Q: The target is a nuclear transport factor 2 family protein: MSTIEAAVDDLLNNRQLTAAEALDRHFGPTFRQRTNGSWDDRAAVLARAIQLRDVVEHATITVLDELAVGDRYAERHLIDLRHRDGTRTVQEVYLFAERDADGRFTRIEETAVVWRD

The starting minibinder is: MRLYLRDMTRAERRAYKRRLYRLSRRHAYRFARFKLEATGGDLSPAAIERLARRQFRSRARHIDEVFYQLDND

In silico complex, binder last:
């Protein structure tokens, strides 16, 4: 069963996988994600992951709240993105997720806001 | 996404800020309801509102801070 933390780790930190392999590990074939009101299909998520791998040196998630009831999952976390150019951004994220029977994500809806130190 | 905010006009940033408030408020309420369900808590509108308001207030302050700095840099 995939977790948000494991998925982000494989997508952004695990250089033993391609972005496509990381995506296949954690996200189902019909996966869609909504971030700050805009929908991305699976191909768009893959393209974004490839772009982020080029600029992010390391991503760290700190889970602040986590809730699971049946197939429904919700998480509030901080994601710390250390960039290759030495800059650093932290975002606070609320997300709501669904998984398929294989434990891979089928849908994520999230709101992310840059958080100051 | 910070790069995209910097590239927006002031009018575009205001519209995005309004959308971010609306979505953040919705998510805070959804999260509060889910948290009370998961813990067997009080599902009254008042209890949901109290928990959601706390979370949304914190998020709203961060949103205000980010957009204030962008508008004054």
């Amino acid at each position: 069963m995939s977790t948000i933390e494991a998925a982000v780790d494989d997508l952004l930190n695990n250089r033993q996988l391609t972005a496509a392999e990381a995506l296949d590990r954690h996200f189902g074939p019909t996966f869609r994600q909504r971030t700050n009101g805009s929908w991305d299909d699976r191909a768009a998520v893959l393209a974004r992951a490839i772009q982020l791998r080029d600029v992010v040196e390391h991503a760290t998630i700190t889970v602040l709240d986590e809730l699971a009831v049946g197939d429904r999952y919700a998480e509030r976390h901080l994601i710390d993105l250390r960039h290759r150019d030495g800059t650093r951004t932290v975002q606070e994220v609320y997300l709501f997720a669904e998984r398929d029977a294989d434990g891979r994500f089928t849908r994520i809806e999230e709101t992310a806001v840059v958080w100051r130190d | 996404m910070r790069l995209y905010l910097r590239d927006m006009t002031r009018a575009e940033r205001r519209a995005y800020k309004r959308r971010l408030y609306r979505l953040s408020r919705r998510h805070a309420y959804r999260f509060a309801r889910f948290k009370l369900e998961a813990t067997g808590g009080d599902l009254s509108p008042a209890a949901i509102e109290r928990l959601a308001r706390r979370q949304f207030r914190s998020r709203a302050r961060h949103i205000d801070e980010v957009f204030y700095q962008l508008d004054n840099d």

Every structure and binding outcome here is computed, not measured.

How does a binder with phenylalanine in place of Ser24 and arginine in place of Phe34 fare at recognising the target?

A: Predicted recognition suffers badly, and no reliable pose emerges. Binder Ser24 only grazes the target, whereas Phe34 lies against a largely nonpolar patch including target Leu67, Val69 and Ala74. Arginine probably suits that patch poorly, though either edit could be responsible. The starting design remains the template, the best design so far.

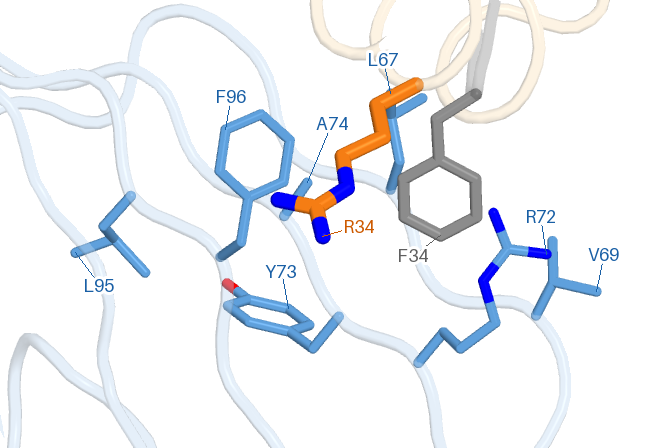
Arginine (orange) in place of binder Phe34 (gray), with target Leu67, Val69 and Arg72 (blue). In every panel, a dashed line is a polar contact in that particular model; some don't hold up in repeat predictions, and the text doesn't count them.

Q: Does the mutant with histidine in place of Arg59 retain less affinity than the template?

A: No, it is predicted to hold far more, and becomes the template. Histidine gives up a salt bridge to target Glu92 but keeps the hydrogen bond to its backbone, and nestles against target Glu92, Tyr94 and Thr111. The compact ring may fit better, although the pose also shifts, letting binder Tyr16 bond to the backbone of target Val114.

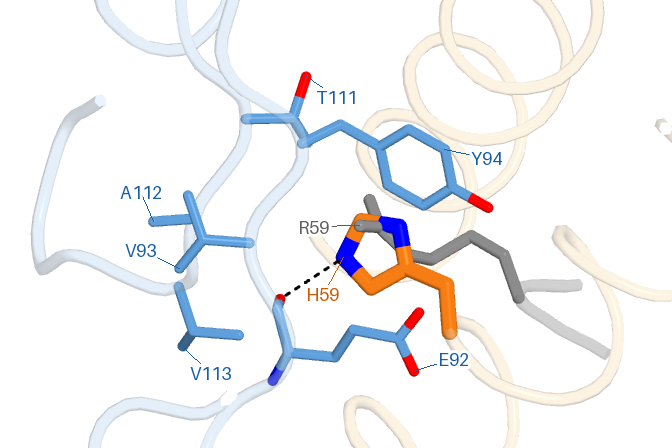
Histidine in place of binder Arg59, with target Glu92, Tyr94 and Thr111.

Q: Which binds more tightly, the template or a mutant with arginine in place of Leu3 and tyrosine in place of Phe34?

A: The template, by a wide predicted margin. The mutant cannot be placed with confidence. Binder Leu3 has no lasting contact, so suspicion falls on the hydroxyl added at position 34, which could be costly to bury, but neither edit is isolated.

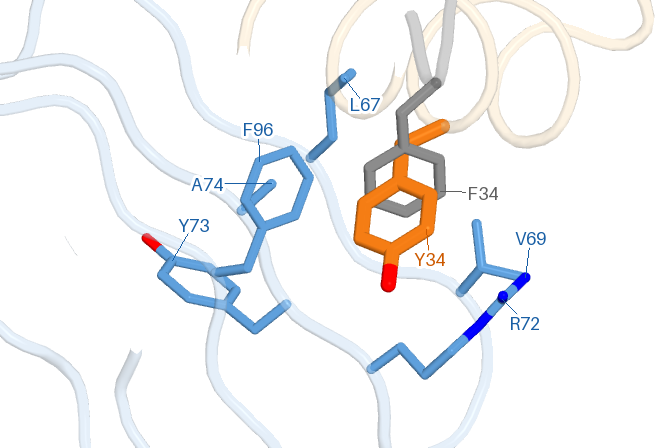
Tyrosine in place of binder Phe34, with target Leu67, Val69 and Ala74.

Q: Does leucine in place of Tyr16 weaken or strengthen the binder's grip?

A: It greatly weakens the modelled grip, leaving no dependable pose. Tyr16 hydrogen-bonds to target Asn36 and the backbone of Val114. Leucine's side chain cannot, which plausibly explains the loss.

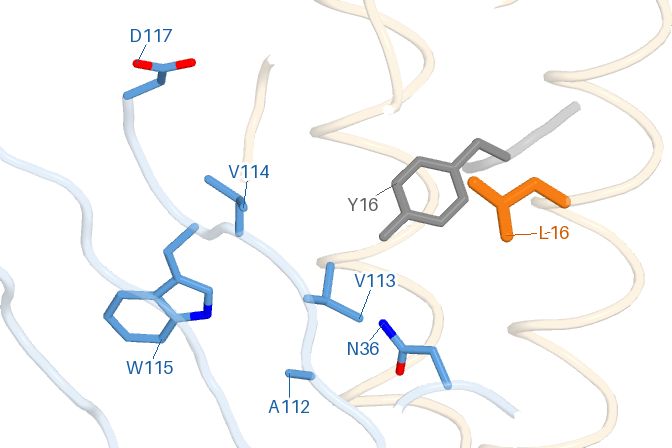
Leucine in place of binder Tyr16, with target Asn36 and Val114.

Q: What happens to recognition with tryptophan in place of Leu20 and leucine in place of Phe34?

A: It is predicted to fall sharply, with no convincing bound arrangement. Binder Leu20 rests on target Val113, where tryptophan may be too bulky, while leucine may cover the target's Leu67 patch less fully than Phe34. The effects cannot be separated.

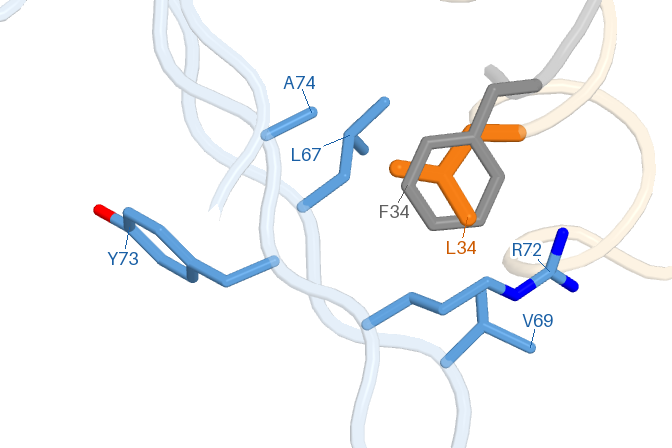
Leucine in place of binder Phe34, with target Leu67, Val69 and Ala74.

Q: Is affinity lower with serine in place of Thr9, phenylalanine in place of Leu20 and tyrosine in place of His27?

A: No, computed affinity rises, and all three edits enter the template. Binder Phe20 reaches beyond target Val113 to Asn36, Thr111 and Ala112. Binder Tyr27 loses histidine's hydrogen bond to target Thr111 but keeps its packing and adds target Glu109. Position 9 makes no steady contact either way. Broader aromatic coverage may help, though no single edit can be credited.

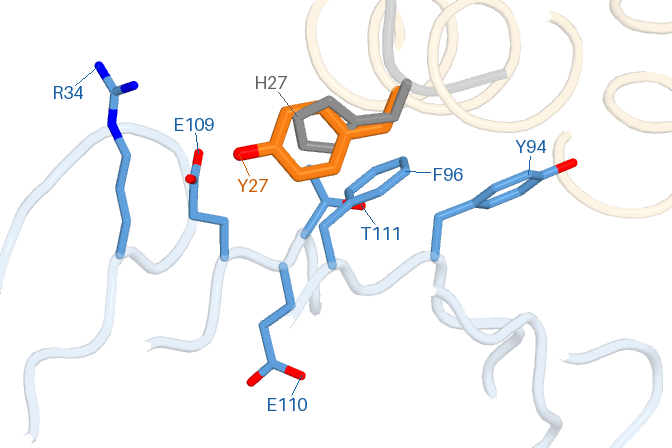
Tyrosine in place of binder His27, with target Tyr94, Phe96, Glu109 and Thr111.

Q: Compare the template with a mutant carrying glutamate in place of Gln69: which binds more tightly?

A: The template is expected to. Binder Gln69 brushes target Arg88 and Thr89, while glutamate makes no lasting contact, and binder Val66 also leaves target Gln91. These small changes do not clearly explain the drop.

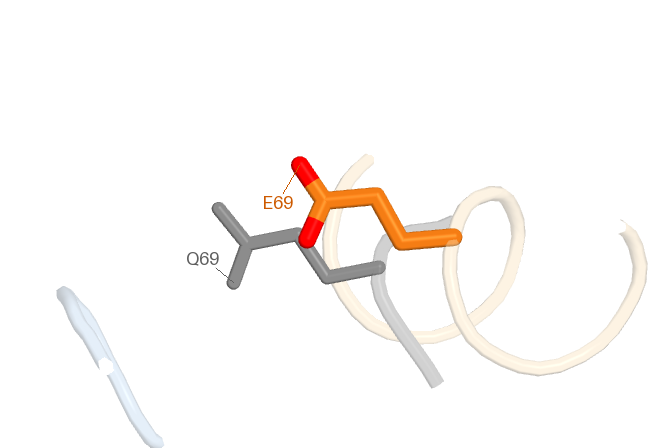
Glutamate in place of binder Gln69, with no target residue near enough to draw.

Q: How does the grip change with leucine in place of Phe20, leucine in place of Phe31 and glutamine in place of His59?

A: The predicted grip is much weaker, and the pose uncertain. Binder Phe31 spans a broad surface including target Leu67, Arg76, Tyr94 and Phe96. Removing its ring along with those of Phe20 and His59 probably sacrifices too much packing, though each edit's share is unknown.

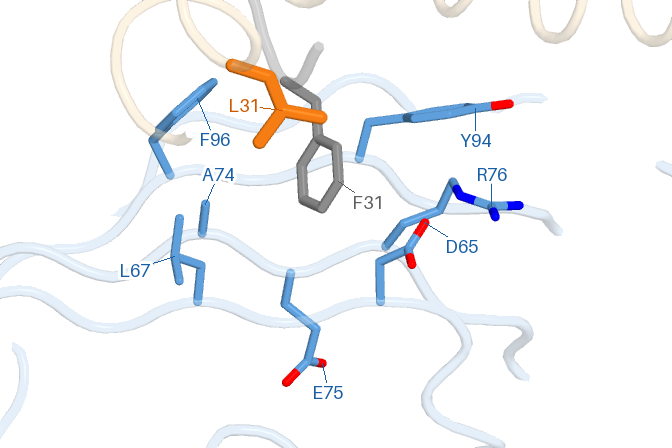
Leucine in place of binder Phe31, with target Leu67, Arg76, Tyr94 and Phe96.

Q: How is recognition affected by isoleucine in place of Leu5, leucine in place of Arg6 and arginine in place of Ser24?

A: Modelled recognition suffers heavily. Binder Arg24 gains a salt bridge to target Glu92 and leans on Tyr94, but binder Ser58 loses its hydrogen bond to that glutamate. Leu6 lacks Arg6's packing against target Trp115, and position 5 stays marginal. The new bridge may come at the expense of better contacts.

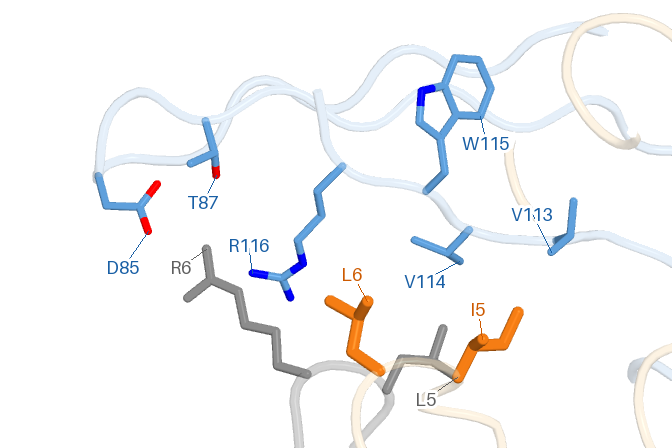
Isoleucine and leucine in place of binder Leu5 and Arg6, with target Val114, Trp115 and Arg116.

Q: Does the binder retain less affinity with glutamate in place of Phe34 and methionine in place of Phe67?

A: Yes, far less is predicted, with no trustworthy pose. Glutamate brings charge to the target's Leu67 patch, while methionine replaces a ring resting on target Val113. Either could hurt.

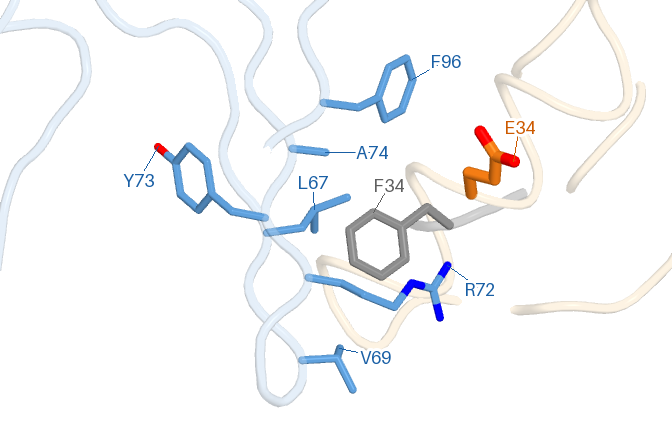
Glutamate in place of binder Phe34, with target Leu67, Val69 and Arg72.

Q: Which holds tighter, the template or a mutant with proline in place of Lys35 and tyrosine in place of Phe56?

A: The prediction strongly favors the template, and the mutant finds no clear pose. Binder Lys35 forms a salt bridge with target Asp65 and lies against Leu67, whereas binder Phe56 only skims target Tyr94. Proline removes the charge and tends to break helices, making it the likelier cause.

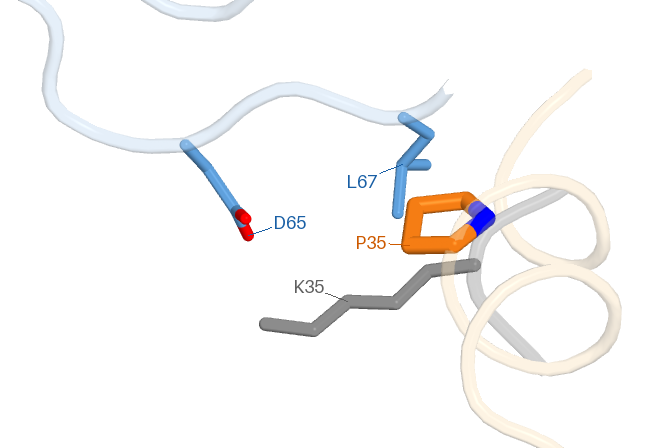
Proline in place of binder Lys35, with target Asp65 and Leu67.

Q: Does serine in place of Ala47 weaken or strengthen the grip?

A: Neither: the computed grip is essentially unchanged, and the template keeps alanine. Neither side chain steadily touches the target from this spot in the binder's second helix.

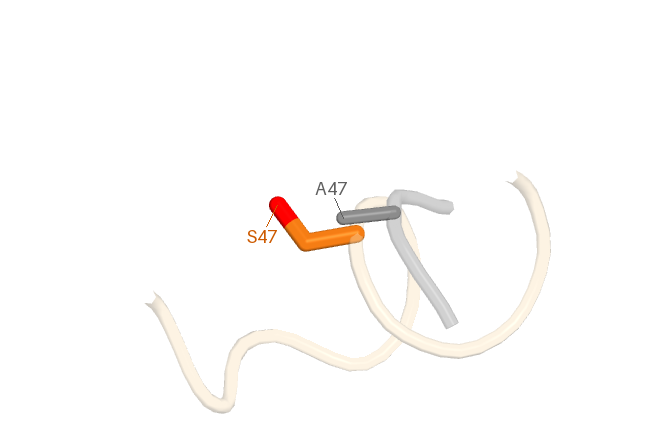
Serine in place of binder Ala47, with no target residue near enough to draw.

Q: What does arginine in place of Leu5, together with serine in place of Ala47, do to recognition?

A: Predicted recognition improves, and both edits join the template. Serine alone is neutral, which points to Arg5. It merely grazes target Arg116, as leucine did Val113 and Val114, so its effect may be indirect. In the same loop, binder Leu3 now meets target Trp115, and binder Tyr4 forms a backbone-to-backbone hydrogen bond with target Val114.

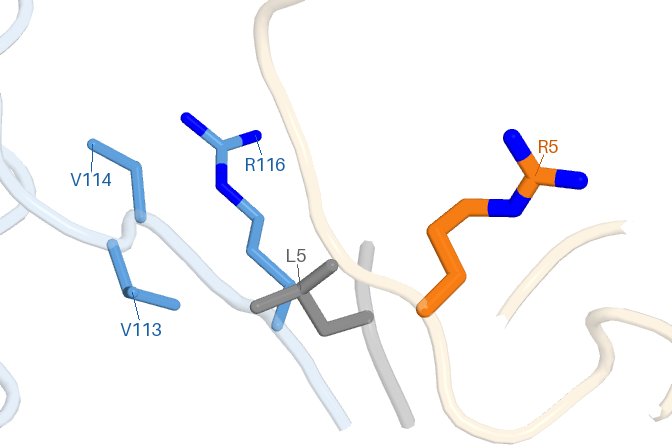
Arginine in place of binder Leu5, with target Val113, Val114 and Arg116.

Q: Is less affinity retained with methionine in place of Arg30 and tryptophan in place of His62?

A: No, more is expected, and this mutant becomes the template. Binder Met30 stays against target Phe96 without arginine's salt bridge to Glu109. Binder Trp62 loses a hydrogen bond to target Glu92 but extends its packing from target Leu78 and Glu92 to Val90. Nonpolar contact seems to outweigh the lost polar bonds, though the credit belongs to the pair.

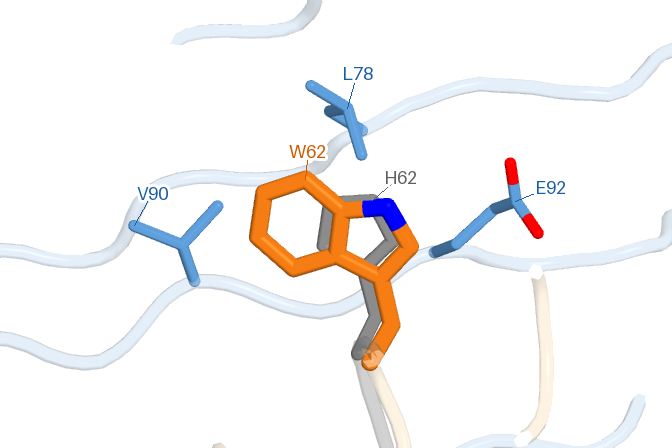
Tryptophan in place of binder His62, with target Leu78, Val90 and Glu92.

Q: With valine in place of Phe34, which binds more tightly, mutant or template?

A: The template is predicted to, by far. The binder adopts a different pose, with Val34 against target Asn36, away from the Leu67 patch. This lone edit suggests that the phenyl ring anchors the first helix, consistent with every other mutant at this position.

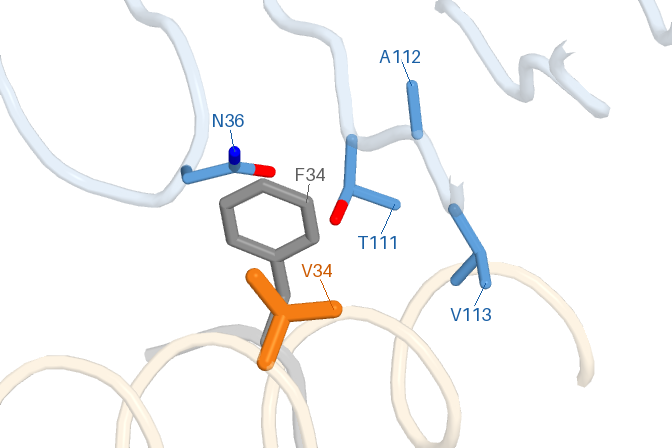
Valine in place of binder Phe34, with target Asn36, Thr111 and Val113.

Q: Is the grip weaker or stronger with phenylalanine in place of Tyr27, arginine in place of Lys35 and arginine in place of Gln69?

A: Far weaker as modelled, with no settled pose. In the template, Tyr27 contacts target Tyr94 and Phe96, Lys35 pairs with target Asp65, and Gln69 touches target Thr89. The first two edits are conservative, and the contacts do not explain so large a loss.

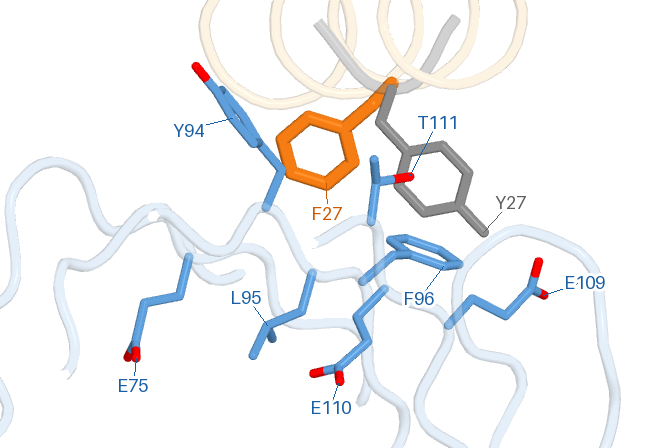
Phenylalanine in place of binder Tyr27, with target Tyr94, Phe96 and Thr111.

Q: Which design is best overall?

A: The one carrying Arg5, Ser9, Phe20, Tyr27, Met30, Ser47, His59 and Trp62, with a confidently modelled interface and far better predicted binding than the start: MRLYRRDMSRAERRAYKRRFYRLSRRYAYMFARFKLEATGGDLSPASIERLARRQFRSHARWIDEVFYQLDND

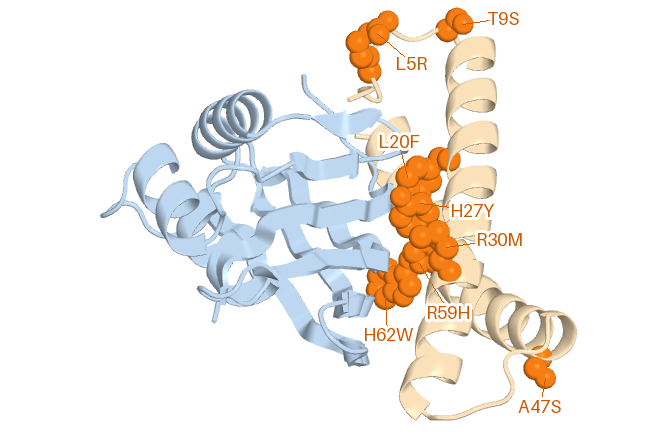
The final complex, with the target pale blue, the binder pale orange and the changed side chains as orange spheres.

Q: What does this target want from a binder?

A: The predictions favor aromatic rings laid across the target's strands. On the binder's first helix, that means Phe31 and Phe34 over target Leu67, Ala74 and Phe96, Tyr27 beside target Tyr94, and Phe20 against target Val113. Alongside, binder Lys35 and Glu37 pair with target Asp65 and Arg72. On the second helix, they favor compact His59 at target Glu92 and, in combination with the first helix's Met30, broad Trp62 over target Leu78 and Val90. The binder's opening loop does well lying along target Val114 and Trp115.

They disfavor replacing binder Phe34, or putting leucine at 16 or glutamate at 69. Bulky residues at 24 and proline at 35 also look risky, though that evidence comes only from combined edits.